# Side-chain swaps in a nanobody against CDP-paratose 2-epimerase

The target is bacterial CDP-paratose 2-epimerase: MMRLYFEAEVKSPVLDVKKRFNQELFLKLKPPFMSLELERFDGCERGDEVHLKMGLPGFLQNWVSHITDSSQTESAWEFIDEGKELPHPFTYWKHIHRVEKINETSSRISDSINYRCQSPLLEKLLWGPLWLSFSIRPRVYREVFGG

The starting nanobody, numbered sequentially along its chain: QVQLQESGGGLVQAGGSLTLSCAVSGLTFSNAAMGWFRQAPGKEREFVAAITPGDGSTYYTDSVKGRFTISRDNAKNTVFLQMNSLKPEDTAVYYCAATLTGRPERLYNPGNYLYWGQGTQVTVSS

Folding the sequences together gives this model.
Amino acid sequence: MMRLYFEAEVKSPVLDVKKRFNQELFLKLKPPFMSLELERFDGCERGDEVHLKMGLPGFLQNWVSHITDSSQTESAWEFIDEGKELPHPFTYWKHIHRVEKINETSSRISDSINYRCQSPLLEKLLWGPLWLSFSIRPRVYREVFGG
Amino acid sequence: QVQLQESGGGLVQAGGSLTLSCAVSGLTFSNAAMGWFRQAPGKEREFVAAITPGDGSTYYTDSVKGRFTISRDNAKNTVFLQMNSLKPEDTAVYYCAATLTGRPERLYNPGNYLYWGQGTQVTVSS
């Protein structure tokens, strides 16, 4: 199983960040050089689903994930999306989204990703491309929320 | 780029009928839930009707049930609102909206719609 982790500090409170975790933000987080067709986006609550097709132009594969947990405390908001139908070569996908309070005007947004593939070799080979794909997130969060 | 364009508004006598249309481009229409909202001067946008993708289930606010019918033509990427037995209180700007939610309970809230048309005026005179 391989792991990816990203974080950004933003100049927005947790609840303001939560209100803007929507379809618009999702589309801005699209990996560069990939095509993405969003087919369903329910939101970030337990039981919500996201359906999309993603890949290289002309070679899109289905990706279906669902929100398995969502929680809110005074200092943090977290939700977990897990793969329900995954494109080759993935066999497991778990993405923990977390927004933590730093102070009254700023928050830390983090993305923790665990994945498996059909073989350990494929897992290792995909780590670099996946890192590159998700590495835009800290910059996009700062652009959208301030920082 | 997603675009929604309403048409079919106008002036009509009470008891009359109008059909609103909304042409949609820039998204896969068959995956979208479509809604009609209206806004009278000085009031917030209010839900009128919605239609789901797939099974085409329809939902209406109570004040229009039995008088308005929402429908969709996926081949033409168009949603319609047939308005019969119009009343002066139906006077408003009518907006078409689209969302990709699969949850019917979220269709009533304008905040759950990402894409909006520019609106068409419906005026019902007594």

All structures and binding effects here are computed predictions, not experimental findings.

## 1. R106S

If we introduce R106S into the binder's CDR3, what we see is far looser predicted binding. Arg106 forms a salt bridge with target Asp48 and hydrogen-bonds to the target backbone at Asp42. Serine is uncharged and probably too short to substitute, and the mutant cannot be placed reliably. The starting design remains the incumbent.

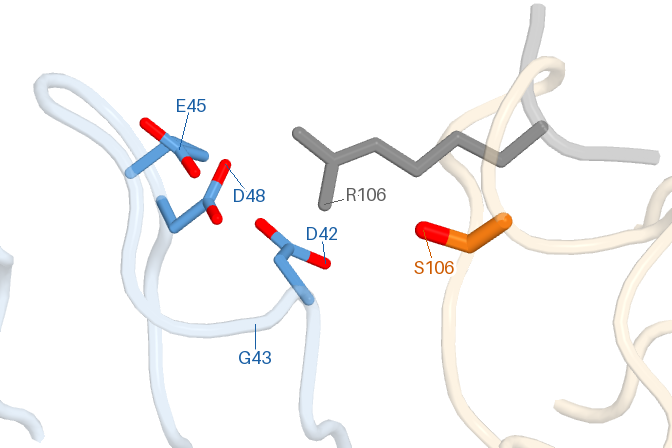
R106S beside target Asp42, Glu45 and Asp48, with the old side chain gray, the new one orange and target residues blue. Here and below, any dashes link polar atoms that lie close in one sampled model; the description keeps to bonds found in a majority of the models.

## 2. L100Q/T101P

Grafting L100Q/T101P onto the incumbent's CDR3 greatly loosens its modelled grip. Leu100 rests against target Leu38 and Arg40 and pairs backbones with Phe41, while binder Thr101 hydrogen-bonds to target Asp42. Glutamine adds polarity and proline cannot donate a hydrogen bond, so either swap could explain why no dependable complex emerges.

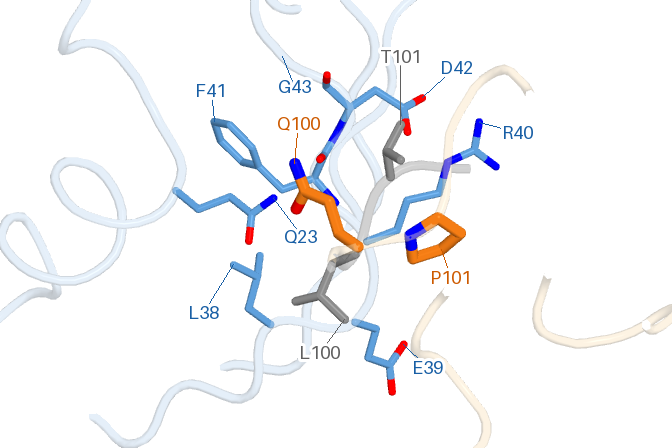
L100Q/T101P laid onto the earlier design's pose, near target Leu38, Arg40, Phe41 and Asp42.

## 3. R103N

If the binder undergoes R103N, its complex is expected to form much less readily. Arg103, in CDR3, lies against target Asp42 and pairs its charge with Asp48. Asparagine probably lacks the reach and charge for this acidic loop, and the mutant's placement is uncertain.

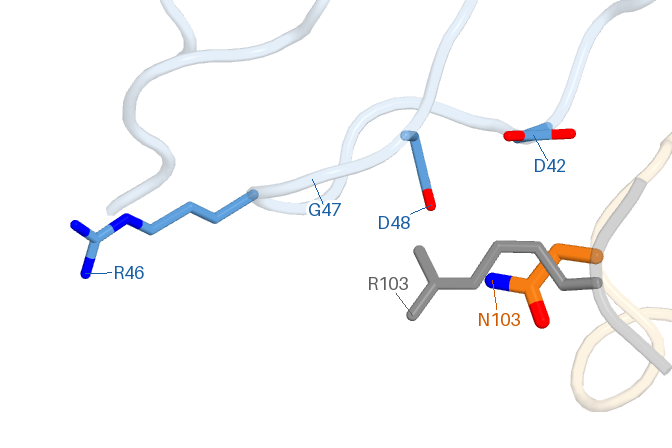
R103N with target Asp42, Arg46, Gly47 and Asp48.

## 4. T101Y

T101Y is predicted to render the binder far less potent at binding than the incumbent. A large ring replaces the small side chain that hydrogen-bonds to target Asp42. It may fit poorly here, although there is no trustworthy pose to check.

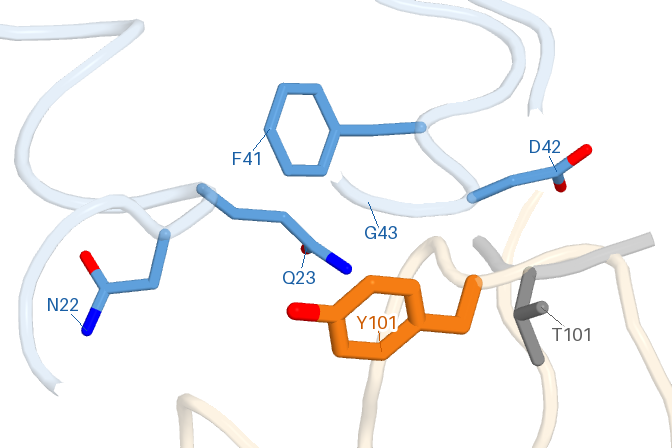
T101Y with target Gln23, Phe41 and Asp42.

## 5. R103Y

In terms of predicted binding, R103Y is a long step backward from the incumbent. Tyrosine offers more bulk than asparagine, yet again no convincing complex results. Neither can form arginine's salt bridge with target Asp48, which suggests that charge matters.

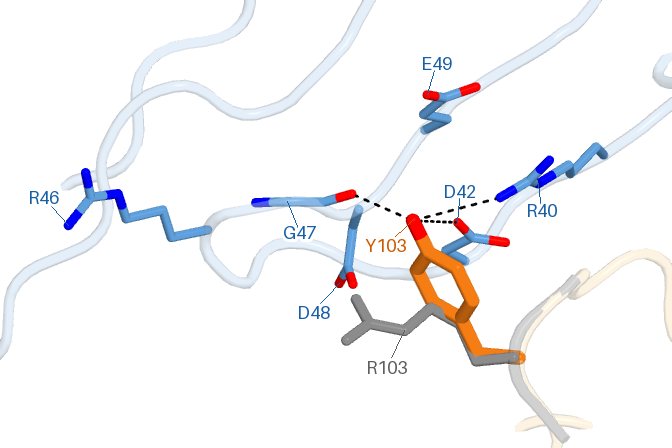
R103Y with target Arg40, Asp42 and Asp48.

## 6. T101N

What T101N produces is tighter predicted binding. Where threonine hydrogen-bonds to target Asp42, asparagine lies against that residue and bonds to its backbone, so a compact amide seems to suit this loop. Binder Arg103 also gains a hydrogen bond to the backbone of target Arg46, as does binder Tyr115 to target Gln23. This mutant becomes the incumbent.

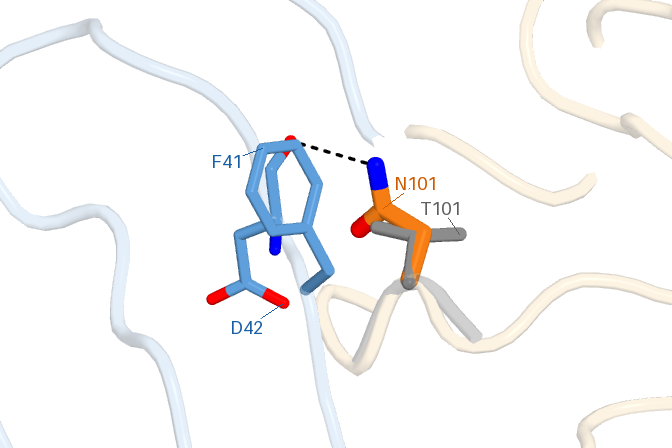
T101N with target Phe41 and Asp42.

## 7. L100T

If we introduce L100T, we see much looser computed binding. Threonine is shorter and more polar than leucine and probably covers target Leu38 and Arg40 poorly. The binder's position becomes unclear.

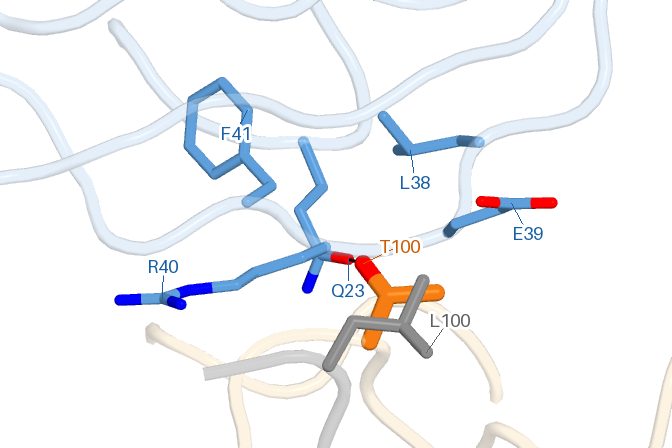
L100T with target Leu38, Arg40 and Phe41.

## 8. L100V/R106G

Grafting L100V/R106G onto the incumbent sharply loosens its predicted grip. Valine shortens the side chain facing target Leu38 and Arg40. Glycine removes the arginine that, in this incumbent, bridges to target Glu45 and Asp48. No reliable pose results, and the swaps' effects cannot be separated.

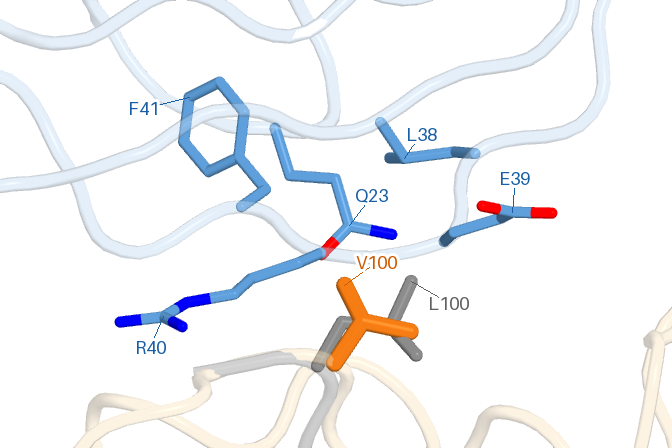
L100V with target Leu38, Arg40 and Phe41.

## 9. L100Y/G111E

If the binder undergoes L100Y/G111E, its complex is expected to form more readily. Tyr100 keeps leucine's contacts, extends across target Glu39 and adds a backbone hydrogen bond to target Gln23. Glu111, also in CDR3, only grazes target Lys19, whereas glycine has no lasting contact.

Hydrogen bonds appear from binder Thr28 to target Glu37, and from binder Thr99 and the Asn112 backbone to target Gln23. Those that Arg103 and Tyr115 gain in mutant 6 disappear. Broader coverage of the target strand plausibly helps, but neither swap is tested alone. Both carry forward.

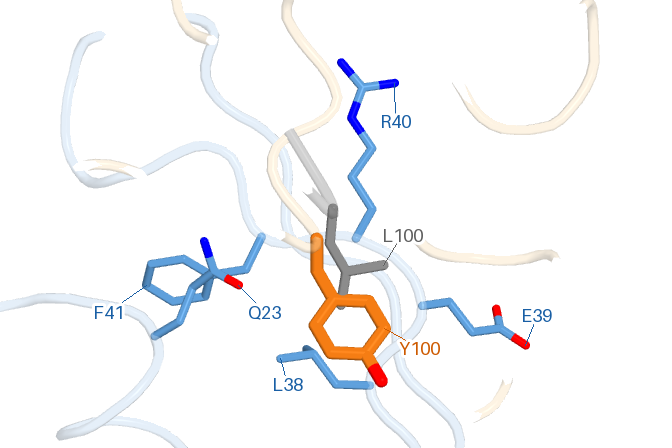
L100Y with target Gln23, Leu38, Glu39, Arg40 and Phe41.

## 10. N101Y/R106Y

N101Y/R106Y is predicted to leave the binder much less potent at binding. Tyr101 leans on target Gln23, Phe41 and Asp42 but lacks asparagine's hydrogen bond. Tyr106 merely brushes target Asp42, without the Asp48 salt bridge. Binder Tyr100 also loses target Glu39 and Arg40, and binder Thr28 loses target Glu37. The new aromatic packing apparently cannot repay these losses.

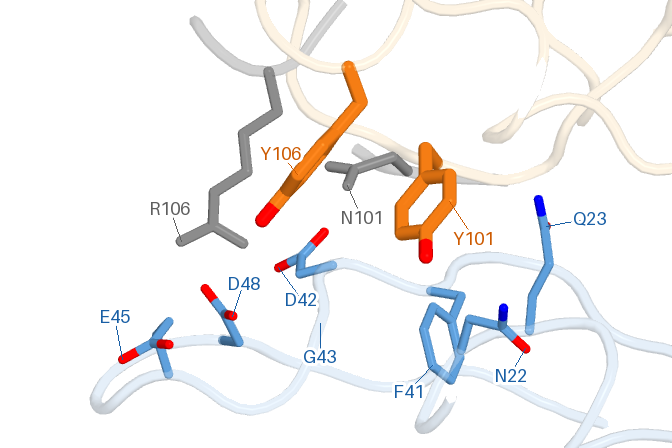
N101Y/R106Y with target Gln23, Phe41, Asp42 and Asp48.

## 11. P53A

In terms of modelled binding, P53A is an improvement over the incumbent. Neither proline nor alanine at this CDR2 position touches the target consistently. Binder Tyr100 now packs against target Gln23, while binder Asn112 loses its hydrogen bond there. These shifts do not clearly explain the gain. The swap is kept.

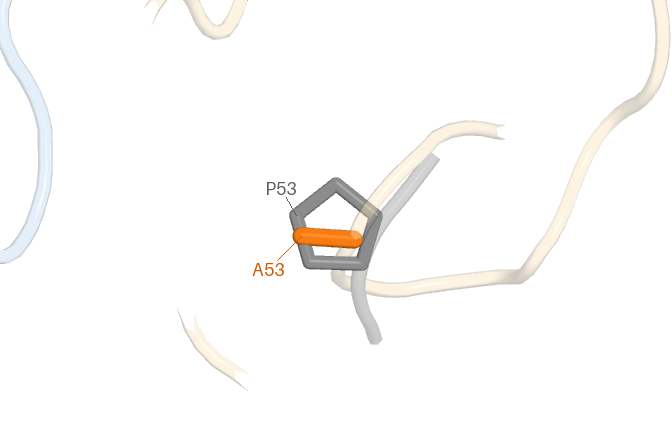
P53A, with no target residue near enough to draw.

## 12. R106G

What R106G produces is weaker predicted binding. Glycine gives up the bonds to target Asp48 and the Asp42 backbone, which probably explains the decline. Binder Asn112 regains its hydrogen bond to target Gln23, but the incumbent stays.

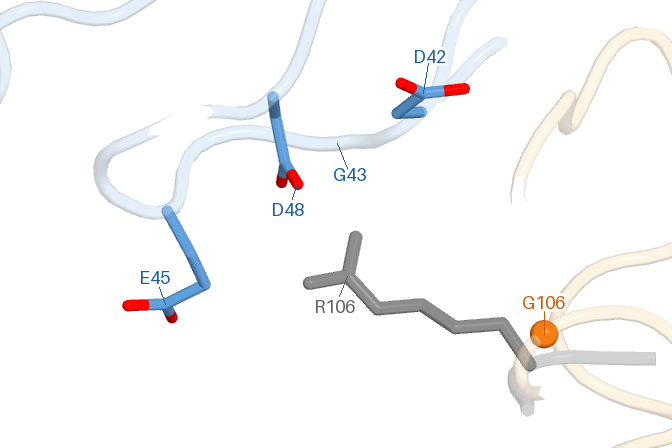
R106G with target Asp42, Glu45 and Asp48.

## 13. L114V

If we introduce L114V, we see far looser modelled binding. Leu114, late in CDR3, sits against Gln23 and Glu24 on a target helix. Valine reaches only Gln23, suggesting that length matters here as well as hydrophobicity.

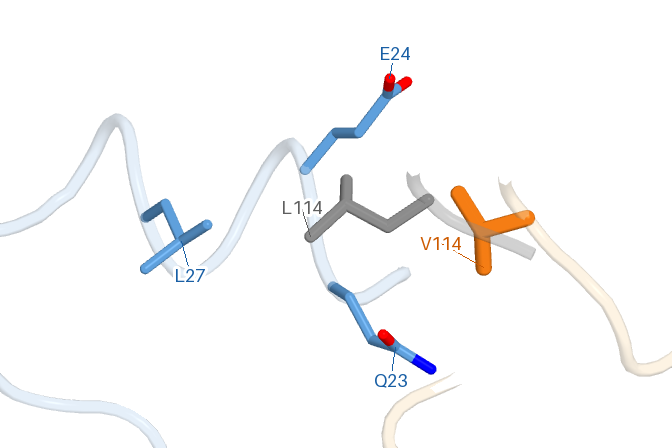
L114V with target Gln23, Glu24 and Leu27.

## 14. Y100L/R106Y

Grafting Y100L/R106Y onto the incumbent greatly loosens its computed grip. The binder gives up both the ring spanning target Leu38 to Arg40 and a charge facing target Asp48, and it cannot be positioned with confidence. Either loss may contribute.

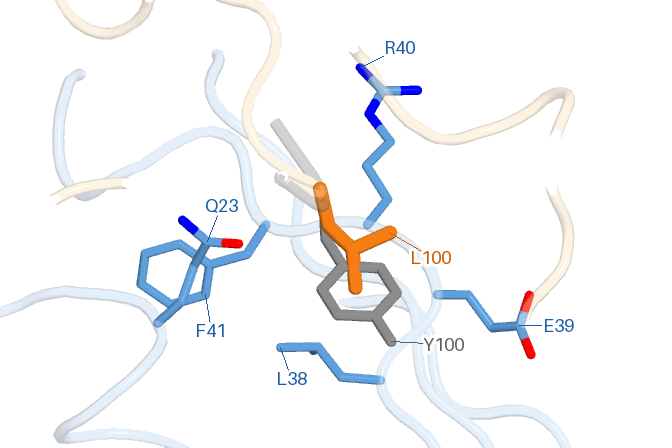
Y100L with target Gln23, Leu38, Glu39 and Arg40.

## 15. R103K

If the binder undergoes R103K, its complex is expected to form about as readily. Like arginine, lysine packs against target Asp42, hydrogen-bonds to the Gly47 backbone and bridges to Asp48, though it lacks the incumbent's salt bridge to Asp42. A long, positive side chain seems sufficient. The incumbent keeps Arg103.

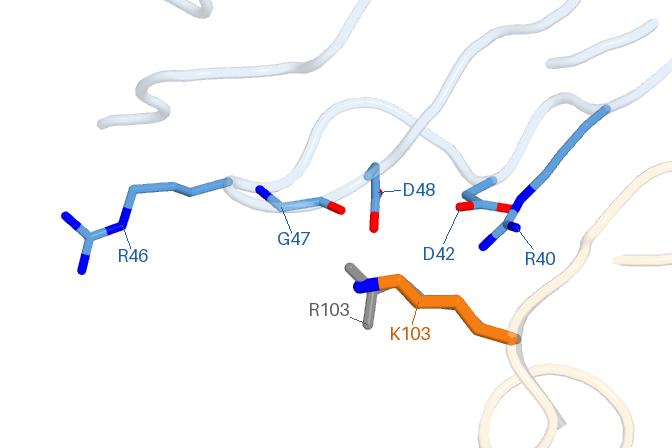
R103K with target Asp42, Gly47 and Asp48.

## What this target wants from a binder

The best design is mutant 11, which carries P53A/L100Y/T101N/G111E and is predicted to bind far better than the start: QVQLQESGGGLVQAGGSLTLSCAVSGLTFSNAAMGWFRQAPGKEREFVAAITAGDGSTYYTDSVKGRFTISRDNAKNTVFLQMNSLKPEDTAVYYCAATYNGRPERLYNPENYLYWGQGTQVTVSS

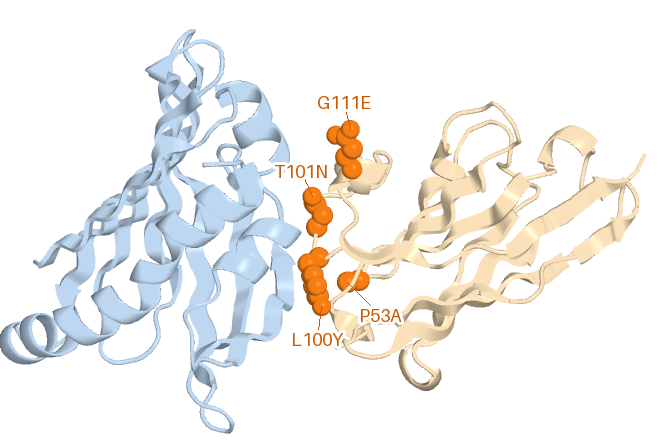
The final complex, with the target pale blue, the binder pale orange and side chains that differ from the start as orange spheres.

The predictions favor an interface carried by CDR3. Facing the target's acidic Asp42 and Asp48, they favor long, positive side chains: arginine or lysine at binder position 103, and arginine at 106. At 101 they prefer asparagine, a compact partner for the target's backbone.

Along the target strand from Leu38 to Phe41, they favor a large side chain at binder position 100, with tyrosine, introduced alongside Glu111, faring best. Against the target helix, leucine at 114 outperforms valine. Binder Thr28, Asn31, Thr99 and Gly102 supply further contacts whose importance is untested, and Ala53 helps for unclear reasons.

The predictions argue against removing the charge at 103 or 106, shortening the side chains at 100 or 114, and placing tyrosine at 101.